Fitting a nanobody to a helix-turn-helix regulator

A glutamate sits on one helix of our target, with a valine one turn before it and an arginine next door, so that a greasy patch and two opposite charges lie together. The target is a helix-turn-helix transcriptional regulator from Rhodobacterales, possibly one domain of it, and the binder is a nanobody. Nobody has measured binding here: every structure and outcome comes from computer prediction.

Target sequence: MTTLAEFIEASKETQAAIAAKLRISKAYMSDLVNDNRRPGLELAVRIERLTGGKVPASSWISEELHEEPAAGVGEGERAA

Starting nanobody: QVQLQESGGGLVQAGGSLRLSCVASGRTEDIYLTVWFRQAPGKERKFVAAISPYYTNYAESVKGRFTISRDNAKNTVHLQMNSLKPEDTAVYYCHSYILETSEAYWGKGTQVTVSS

This is the structural model for those sequences.
Amino acid sequence: MTTLAEFIEASKETQAAIAAKLRISKAYMSDLVNDNRRPGLELAVRIERLTGGKVPASSWISEELHEEPAAGVGEGERAA
Amino acid sequence: QVQLQESGGGLVQAGGSLRLSCVASGRTEDIYLTVWFRQAPGKERKFVAAISPYYTNYAESVKGRFTISRDNAKNTVHLQMNSLKPEDTAVYYCHSYILETSEAYWGKGTQVTVSS
């Protein structure tokens, strides 16, 4: 299991080449590599399949699905 | 189109077991990946377990108690839940990627209630 950034580095391919294989923009690819965005499940599966399972779709899933941490912070929830 | 349906929820006492199922309609061979989530009232939806051809993965809070599995003959994914605790009370959702449509779908949810 590796990160997407680690996979790209080991592959010797450019981010642009990988983005083309995944059918996403170069900007979106950069955001994924830098942890600025997370893929939806469809793209996560394409990444998993492209990498032969080295970057699992589950690696993008956080323990909580949340989008607004300031408004509805649930950080104390993990005590259960 | 493809619909996902969960089943197997219900009311159970602490320490008991339930087996959830997630069934894809329409095509029998095309679930690639399923992720189970759960949502307690007033809480965010939380990851429980995932299965793909490469792995199974579990939230720390359920490891050793829950087991995810796939029945390819029936295009069904199961979540076996043992040693249930009141904090497992939630609506459980499956979220599955279907190869033939190349899309992900949510099920409607099934209620699990664990009484003390």
């Amino acid at each position: 299991m590796t990160t997407l950034a680690e996979f790209i580095e080991a592959s010797k391919e450019t981010q642009a080449a990988i983005a083309a294989k995944l059918r996403i923009s170069k900007a979106y690819m950069s955001d994924l590599v830098n942890d600025n965005r997370r893929p939806g499940l469809e793209l996560a599966v394409r990444i998993e399949r492209l990498t032969g399972g080295k970057v699992p779709a589950s690696s993008w899933i956080s323990e909580e699905l949340h989008e607004e941490p300031a408004a509805g912070v649930g950080e104390g929830e993990r005590a259960a | 189109q493809v619909q996902l349906q969960e089943s197997g929820g219900g009311l159970v006492q602490a320490g008991g077991s339930l087996r959830l199922s997630c069934v894809a309609s329409g095509r029998t061979e095309d679930i690639y990946l399923t992720v189970w989530f759960r949502q307690a009232p007033g809480k965010e939806r939380k990851f429980v377990a995932a299965i793909s051809p490469y792995y199974t993965n579990y939230a720390e809070s359920v490891k050793g108690r829950f087991t995810i599995s796939r029945d390819n003959a029936k295009n069904t994914v199961h979540l076996q839940m043992n040693s249930l605790k009141p904090e497992d009370t939630a609506v459980y959702y499956c979220h599955s990627y279907i190869l033939e449509t190349s899309e992900a779908y949510w099920g409607k949810g099934t209620q699990v209630t664990v009484s003390s």

Numbering runs sequentially along each chain, without an antibody scheme. That glutamate is the target's E48, and the binder's Y32, S52 and Y55 all start out hydrogen-bonded to it. Binder framework residues F37, R45 and F47 lie along the target loop from I61 to L65. Each round mutates the binder and is compared with the best design so far, the incumbent.

What does N57→R + A59→Q do in CDR2 and the adjoining framework? N57 grazes the target's S58, and A59 grazes its E63.

Prediction: The pair is predicted to be helpful and becomes the incumbent. The pose shifts, and R57 packs on the target's S58, hydrogen-bonding to both its side chain and backbone. Q59 makes no steady contact. Arginine's reach is the likelier explanation, although the two mutations are not separated.

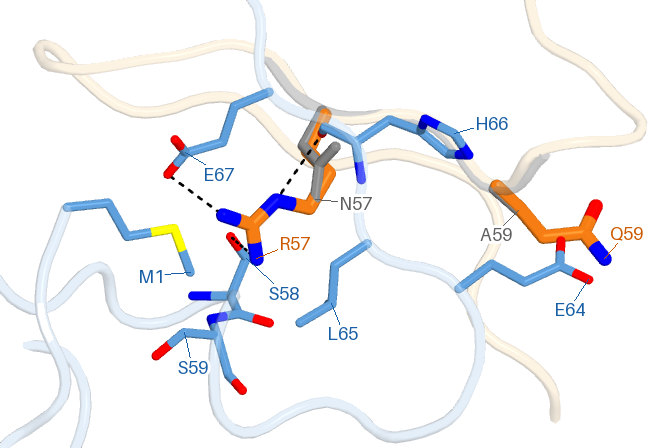
N57→R + A59→Q near target S58 and S59, old binder overlaid on the new pose, with old side chains gray, new ones orange and target residues blue. Each close-up shows one of several predicted models, with close polar atoms joined by dashes; the text goes by what most predictions agree on, which may be fewer bonds.

How about R57→H + S102→N + A104→S? R57 has those bonds to the target's S58. In CDR3, S102 brushes the target's E42, while A104 packs on L41 and E42 and bonds to E42 through its backbone.

Prediction: This set is predicted to be very damaging, and the incumbent stays. H57 still packs on S58 but loses the hydrogen bonds, probably because it is shorter. N102 changes little, and an extra bond from S104 to E42 does not rescue the design.

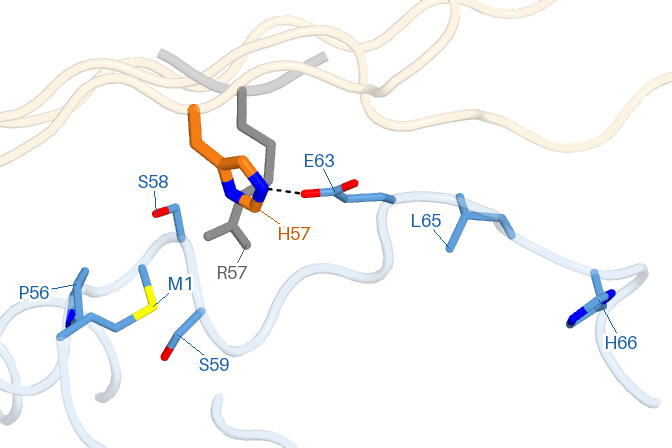
R57→H near target P56, S58 and E63.

What follows from Y58→F in CDR2 + E100→K in CDR3? Neither old residue touches the target steadily.

Prediction: The change is predicted to be harmless but brings no gain, so it is not kept. The pose shifts, yet neither new residue finds a partner, which may explain why even a charge reversal matters so little.

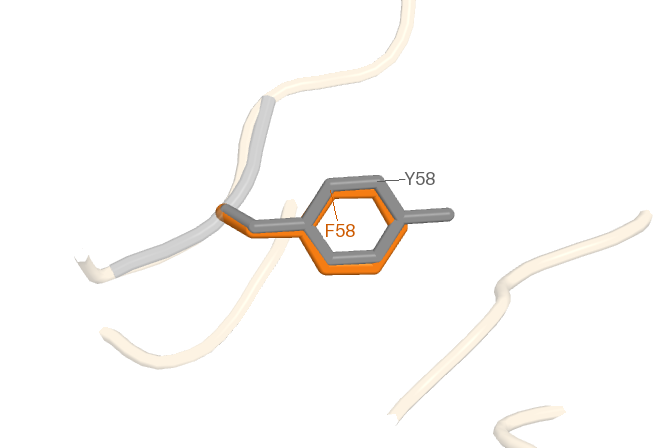
Y58→F, old binder overlaid on the new pose, with no target residue close enough to draw.

What about Y54→L + Y55→W in CDR2? Y54 packs on the target's E48, G52 and G53. Y55 packs on E48, P56 and S58, and hydrogen-bonds to E48 and the backbone of A57 and S58.

Prediction: Together they are predicted to be severely harmful and are dropped. No reliable pose emerges, leaving no contacts to read. Tryptophan's greater bulk is one possible cause.

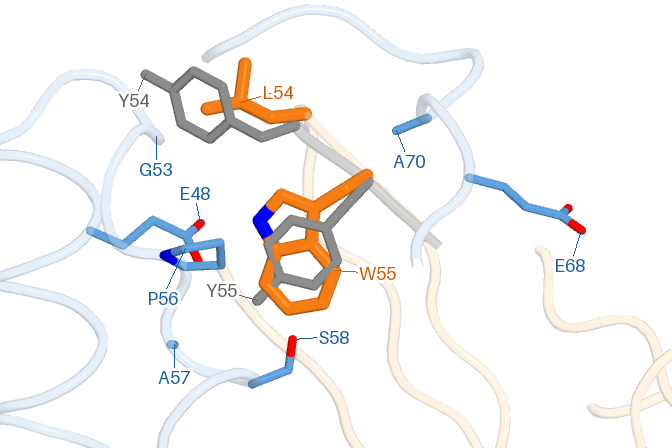
Y54→L + Y55→W placed on the earlier pose, near target E48, G53 and P56.

Where does S52→Y + T56→M lead, in the same loop? S52 hydrogen-bonds to the target's E48, and T56 has no steady contact.

Prediction: Again the pair is predicted to be highly damaging, and it is discarded with no convincing placement on the target. Plausibly a tyrosine cannot fit where a small serine reaches E48, though methionine may contribute.

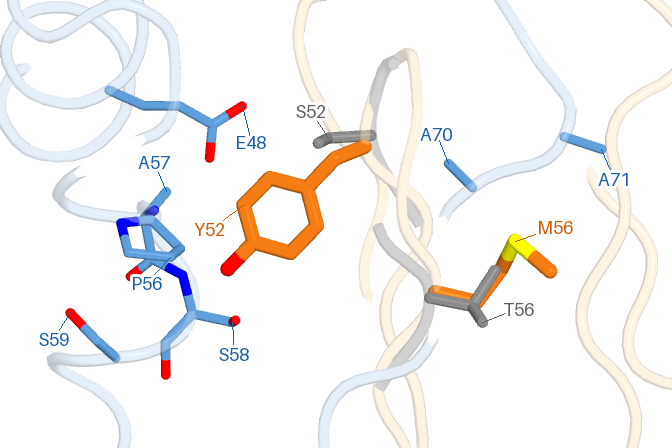
S52→Y + T56→M placed on the earlier pose, near target E48, P56 and S58.

And Y32→F + Y54→I? In CDR1, Y32 packs on the target's V45, E48 and R49 and hydrogen-bonds to E48. Y54 rests on E48 and the two glycines.

Prediction: We keep the incumbent, because this combination is predicted to be very harmful and yields no dependable pose. Phenylalanine lacks the hydroxyl that can bond to a carboxylate, and branched isoleucine may sit poorly against glycine backbone. Either could be responsible.

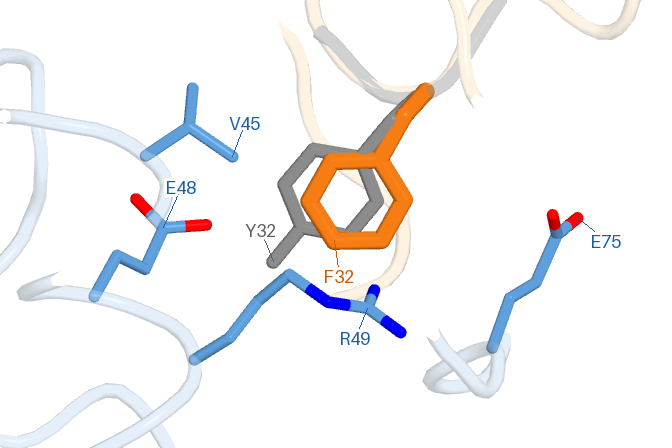
Y32→F placed on the earlier pose, near target V45, E48 and R49.

What happens with Y32→I + L99→I + A104→R? Y32 spans the target's V45, E48 and R49. In CDR3, L99 skims R49 and A104 sits against L41 and E42.

Prediction: The trio is predicted to be severely damaging and is set aside. The pose is too uncertain to interpret. Losing both ring and hydroxyl at 32 is a reasonable suspect, as is crowding by arginine at 104.

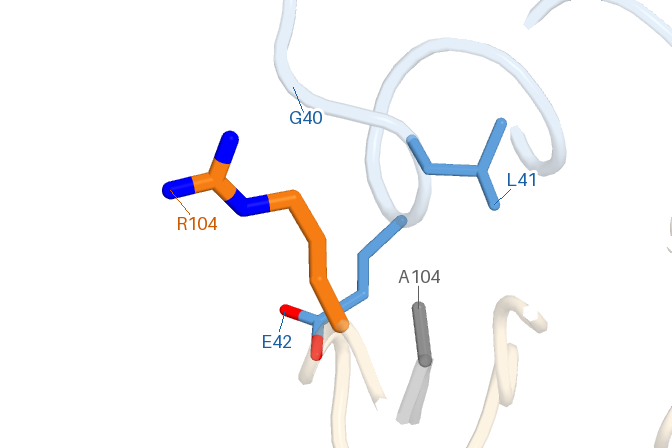
A104→R placed on the earlier pose, near target L41 and E42.

How does D30→F + Y54→N fare? D30, in CDR1, has no steady partner, while Y54 covers the target's E48, G52 and G53.

Prediction: It is predicted to be harmful, less drastically so, and is not kept. In a shifted pose, F30 finds no partner and N54 only brushes E48. A small polar side chain probably leaves the glycine surface uncovered.

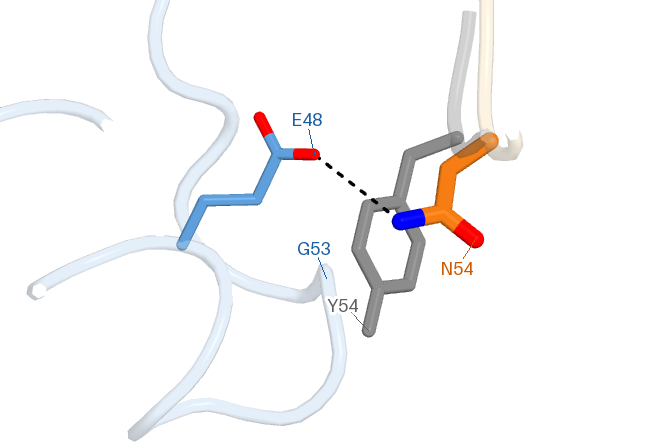
Y54→N near target E48 and G53, old binder overlaid on the new pose.

What of S102→N + E103→K in CDR3? Both old residues make only glancing contact with the target's E42.

Prediction: This pair is predicted to be advantageous and takes over as incumbent. The pose shifts, K103 packs on E42, and N102 lightly touches E42 and R49. Replacing a negative charge with a positive one likely suits this acidic target, although no salt bridge appears and lysine's share is not isolated.

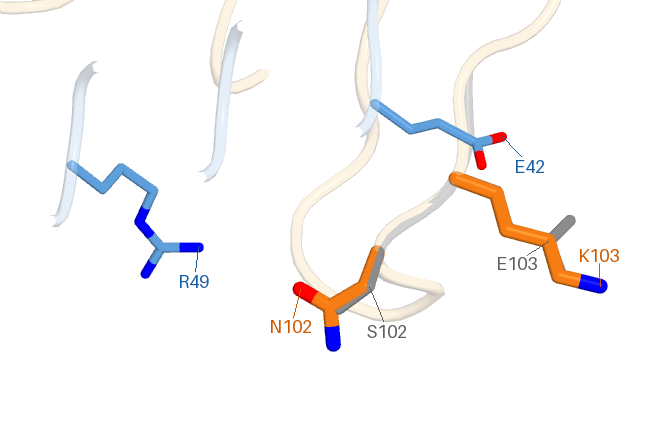
S102→N + E103→K near target E42 and R49, old binder overlaid on the new pose.

What comes of T34→N in CDR1 + L99→P + A104→Q in CDR3? T34 has no steady contact, L99 grazes the target's R49, and A104 packs on L41 with a backbone bond to E42.

Prediction: All three are carried forward, since the set is predicted to be helpful. The pose shifts and P99 packs on the target's V45. Q104 engages the target's tail, packing on E77 and A79 and pairing backbone to backbone with E77. N34 has no steady partner.

Elsewhere, the binder's Y97 gains contact with L41 and a bond to the backbone of E42, while L33 leaves L41 and V45. Y55 gives up its bond to E48 and picks up the target's M1. Proline may stiffen CDR3 in a shape that receives the tail, but the credit belongs to the group.

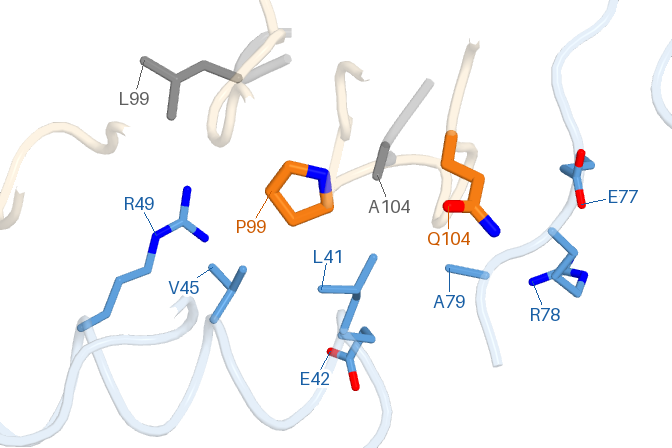
L99→P + A104→Q near target V45, E77 and A79.

What would Y55→W + R57→Y do? Y55 now packs on the target's M1 and P56. R57 packs on S58, bonds to the backbone of S58 and I61, and forms a salt bridge with E63.

Prediction: The result is predicted to be very damaging, so the incumbent holds. The binder adopts a different pose, with W55 on the target's L41, V45 and A57 and bonded to E48. Y57 merely packs on I61. Losing arginine's charge and hydrogen bonds likely costs more than the new contacts return.

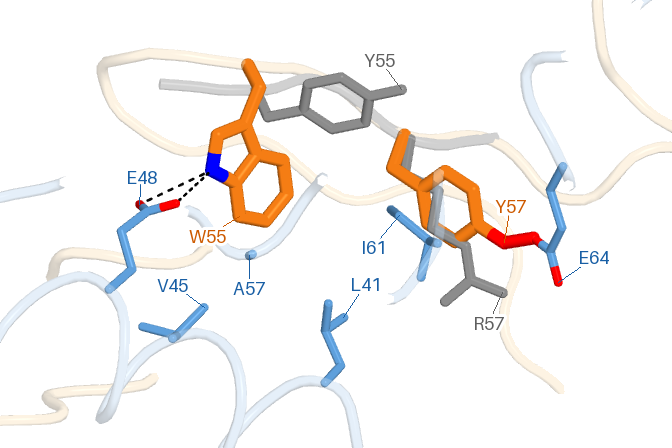
Y55→W + R57→Y near target V45, E48 and I61, old binder overlaid on the new pose.

What about Y54→L + Y55→A? Y54 lies on the target's E48, R49, G52 and G53, and Y55 on M1 and P56.

Prediction: Removing both rings is predicted to be tolerated, though without a gain it is not adopted. L54 keeps all those contacts except G53, and A55 still touches P56. The binder's R57 picks up M1, and its Q3 reaches the target's G74. This points to tryptophan as the trouble in the earlier pairing with L54, although the incumbent has changed since.

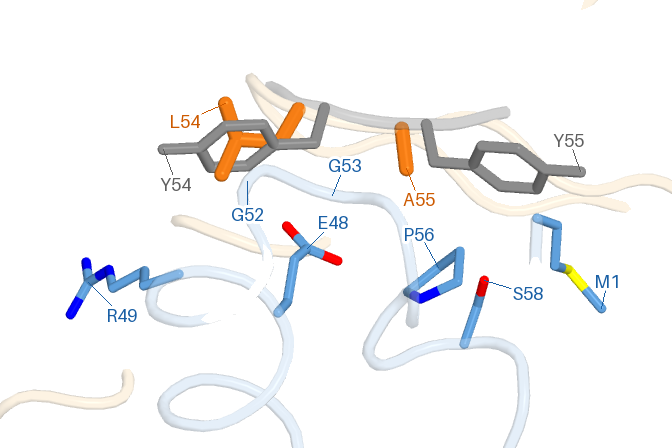
Y54→L + Y55→A near target E48, G52 and P56.

How would Y54→D + N102→Q turn out? Y54 covers the patch by the target's E48, and N102 now shares a backbone hydrogen bond with the target's A79.

Prediction: The pair is predicted to be extremely harmful and is dropped, with no trustworthy pose. Aspartate would bring a negative charge beside E48 and remove the packing that leucine preserved. Glutamine's part is unknown.

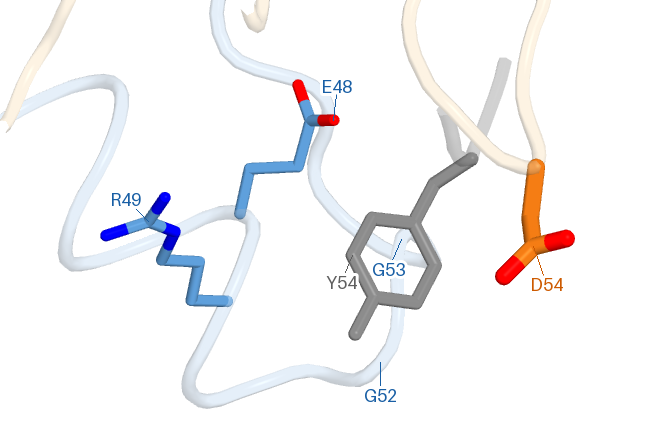
Y54→D near target E48, R49, G52 and G53.

And Y55→W + H95→W? Y55 rests on the target's M1 and P56, while H95, at the base of CDR3, just reaches L41.

Prediction: Two tryptophans are predicted to be highly damaging, and neither is kept. In a shifted pose, W55 bonds to the target's E48 and packs on it and on P56 through S58. W95 packs on L41 and L65, and the binder's V35 also meets L65. However, framework F37 loses I61, and R45 loses both its packing and its backbone bond with L65. The added bulk seems to pry the framework from that loop.

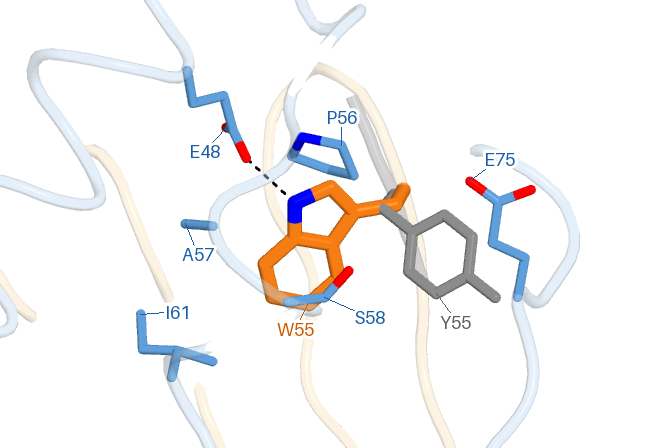
Y55→W near target E48, P56 and S58, old binder overlaid on the new pose.

What does Y97→V + K103→E do to CDR3? Y97 packs on the target's L41, E42, V45 and A79 and bonds to the backbone of E42. K103 packs on E77.

Prediction: This is predicted to be severely harmful, so the incumbent remains. No credible pose is found. Valine is probably too small to span helix and tail, and glutamate would face the target's acidic E77.

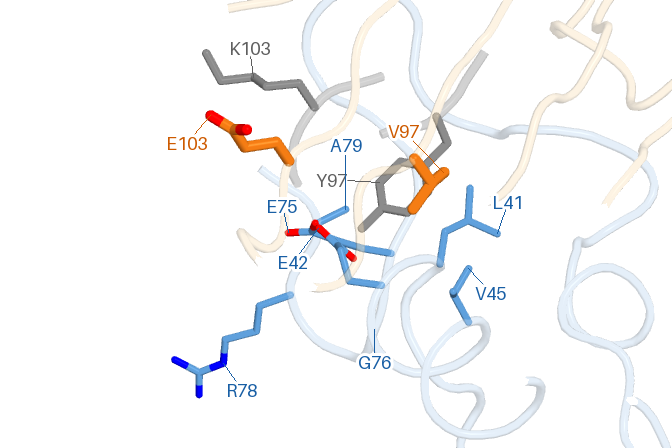
Y97→V + K103→E near target L41, E42, V45 and A79.

What about Y32→D + Y105→L? Y32 packs on the target's V45, E48 and R49 and bonds to E48. In CDR3, Y105 lies along the target's G74, E75 and G76.

Prediction: The combination is predicted to be very damaging and is not kept. D32 forms a salt bridge with R49 but sits close to the like charge of E48, and L105 has no steady contact. The binder's W106 loses the target's L65, and its E44 nears the acidic E64. New packing by P99 on R49 and Q104 on L41 apparently cannot make up for these costs.

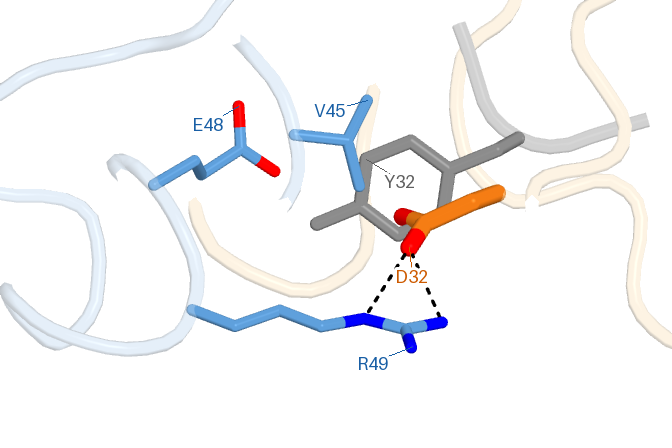
Y32→D near target V45, E48 and R49.

The best design overall is the incumbent from round ten, carrying T34→N + N57→R + A59→Q + L99→P + S102→N + E103→K + A104→Q. It is predicted to be far better than the start, with a confidently modelled interface.

Final nanobody: QVQLQESGGGLVQAGGSLRLSCVASGRTEDIYLNVWFRQAPGKERKFVAAISPYYTRYQESVKGRFTISRDNAKNTVHLQMNSLKPEDTAVYYCHSYIPETNKQYWGKGTQVTVSS

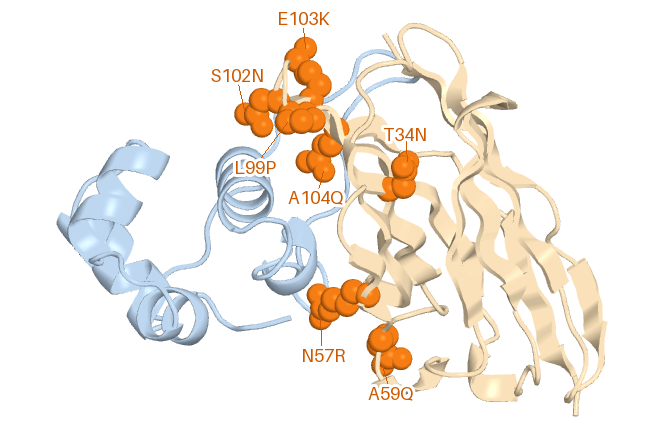
The final complex, target pale blue and binder pale orange, with side chains that differ from the start as orange spheres.

So what does this target want? On its helix, the predictions favor tyrosine at binder position 32 and a small serine at 52, both bonding to E48, with tyrosine at 97 and proline at 99 over the hydrophobic patch around V45. Position 54 appears to need packing surface: tyrosine serves, and so does leucine alongside alanine at 55.

Along the target's loop from S58 to L65, they favor arginine at 57, reaching backbone groups and E63, and undisturbed contacts from framework F37, R45, F47 and W106. Against the acidic tail, they favor backbone pairing by N102 and Q104, lysine at 103 and a ring at 105, though such a glycine-rich tail may be more mobile than it is modelled.

The predictions disfavor designs with acids at 32 or 54 beside the target's E48, glutamate at 103, tryptophan at 55, or added bulk at 52 or 95. Because mutations always come in groups here, each of these preferences remains an inference.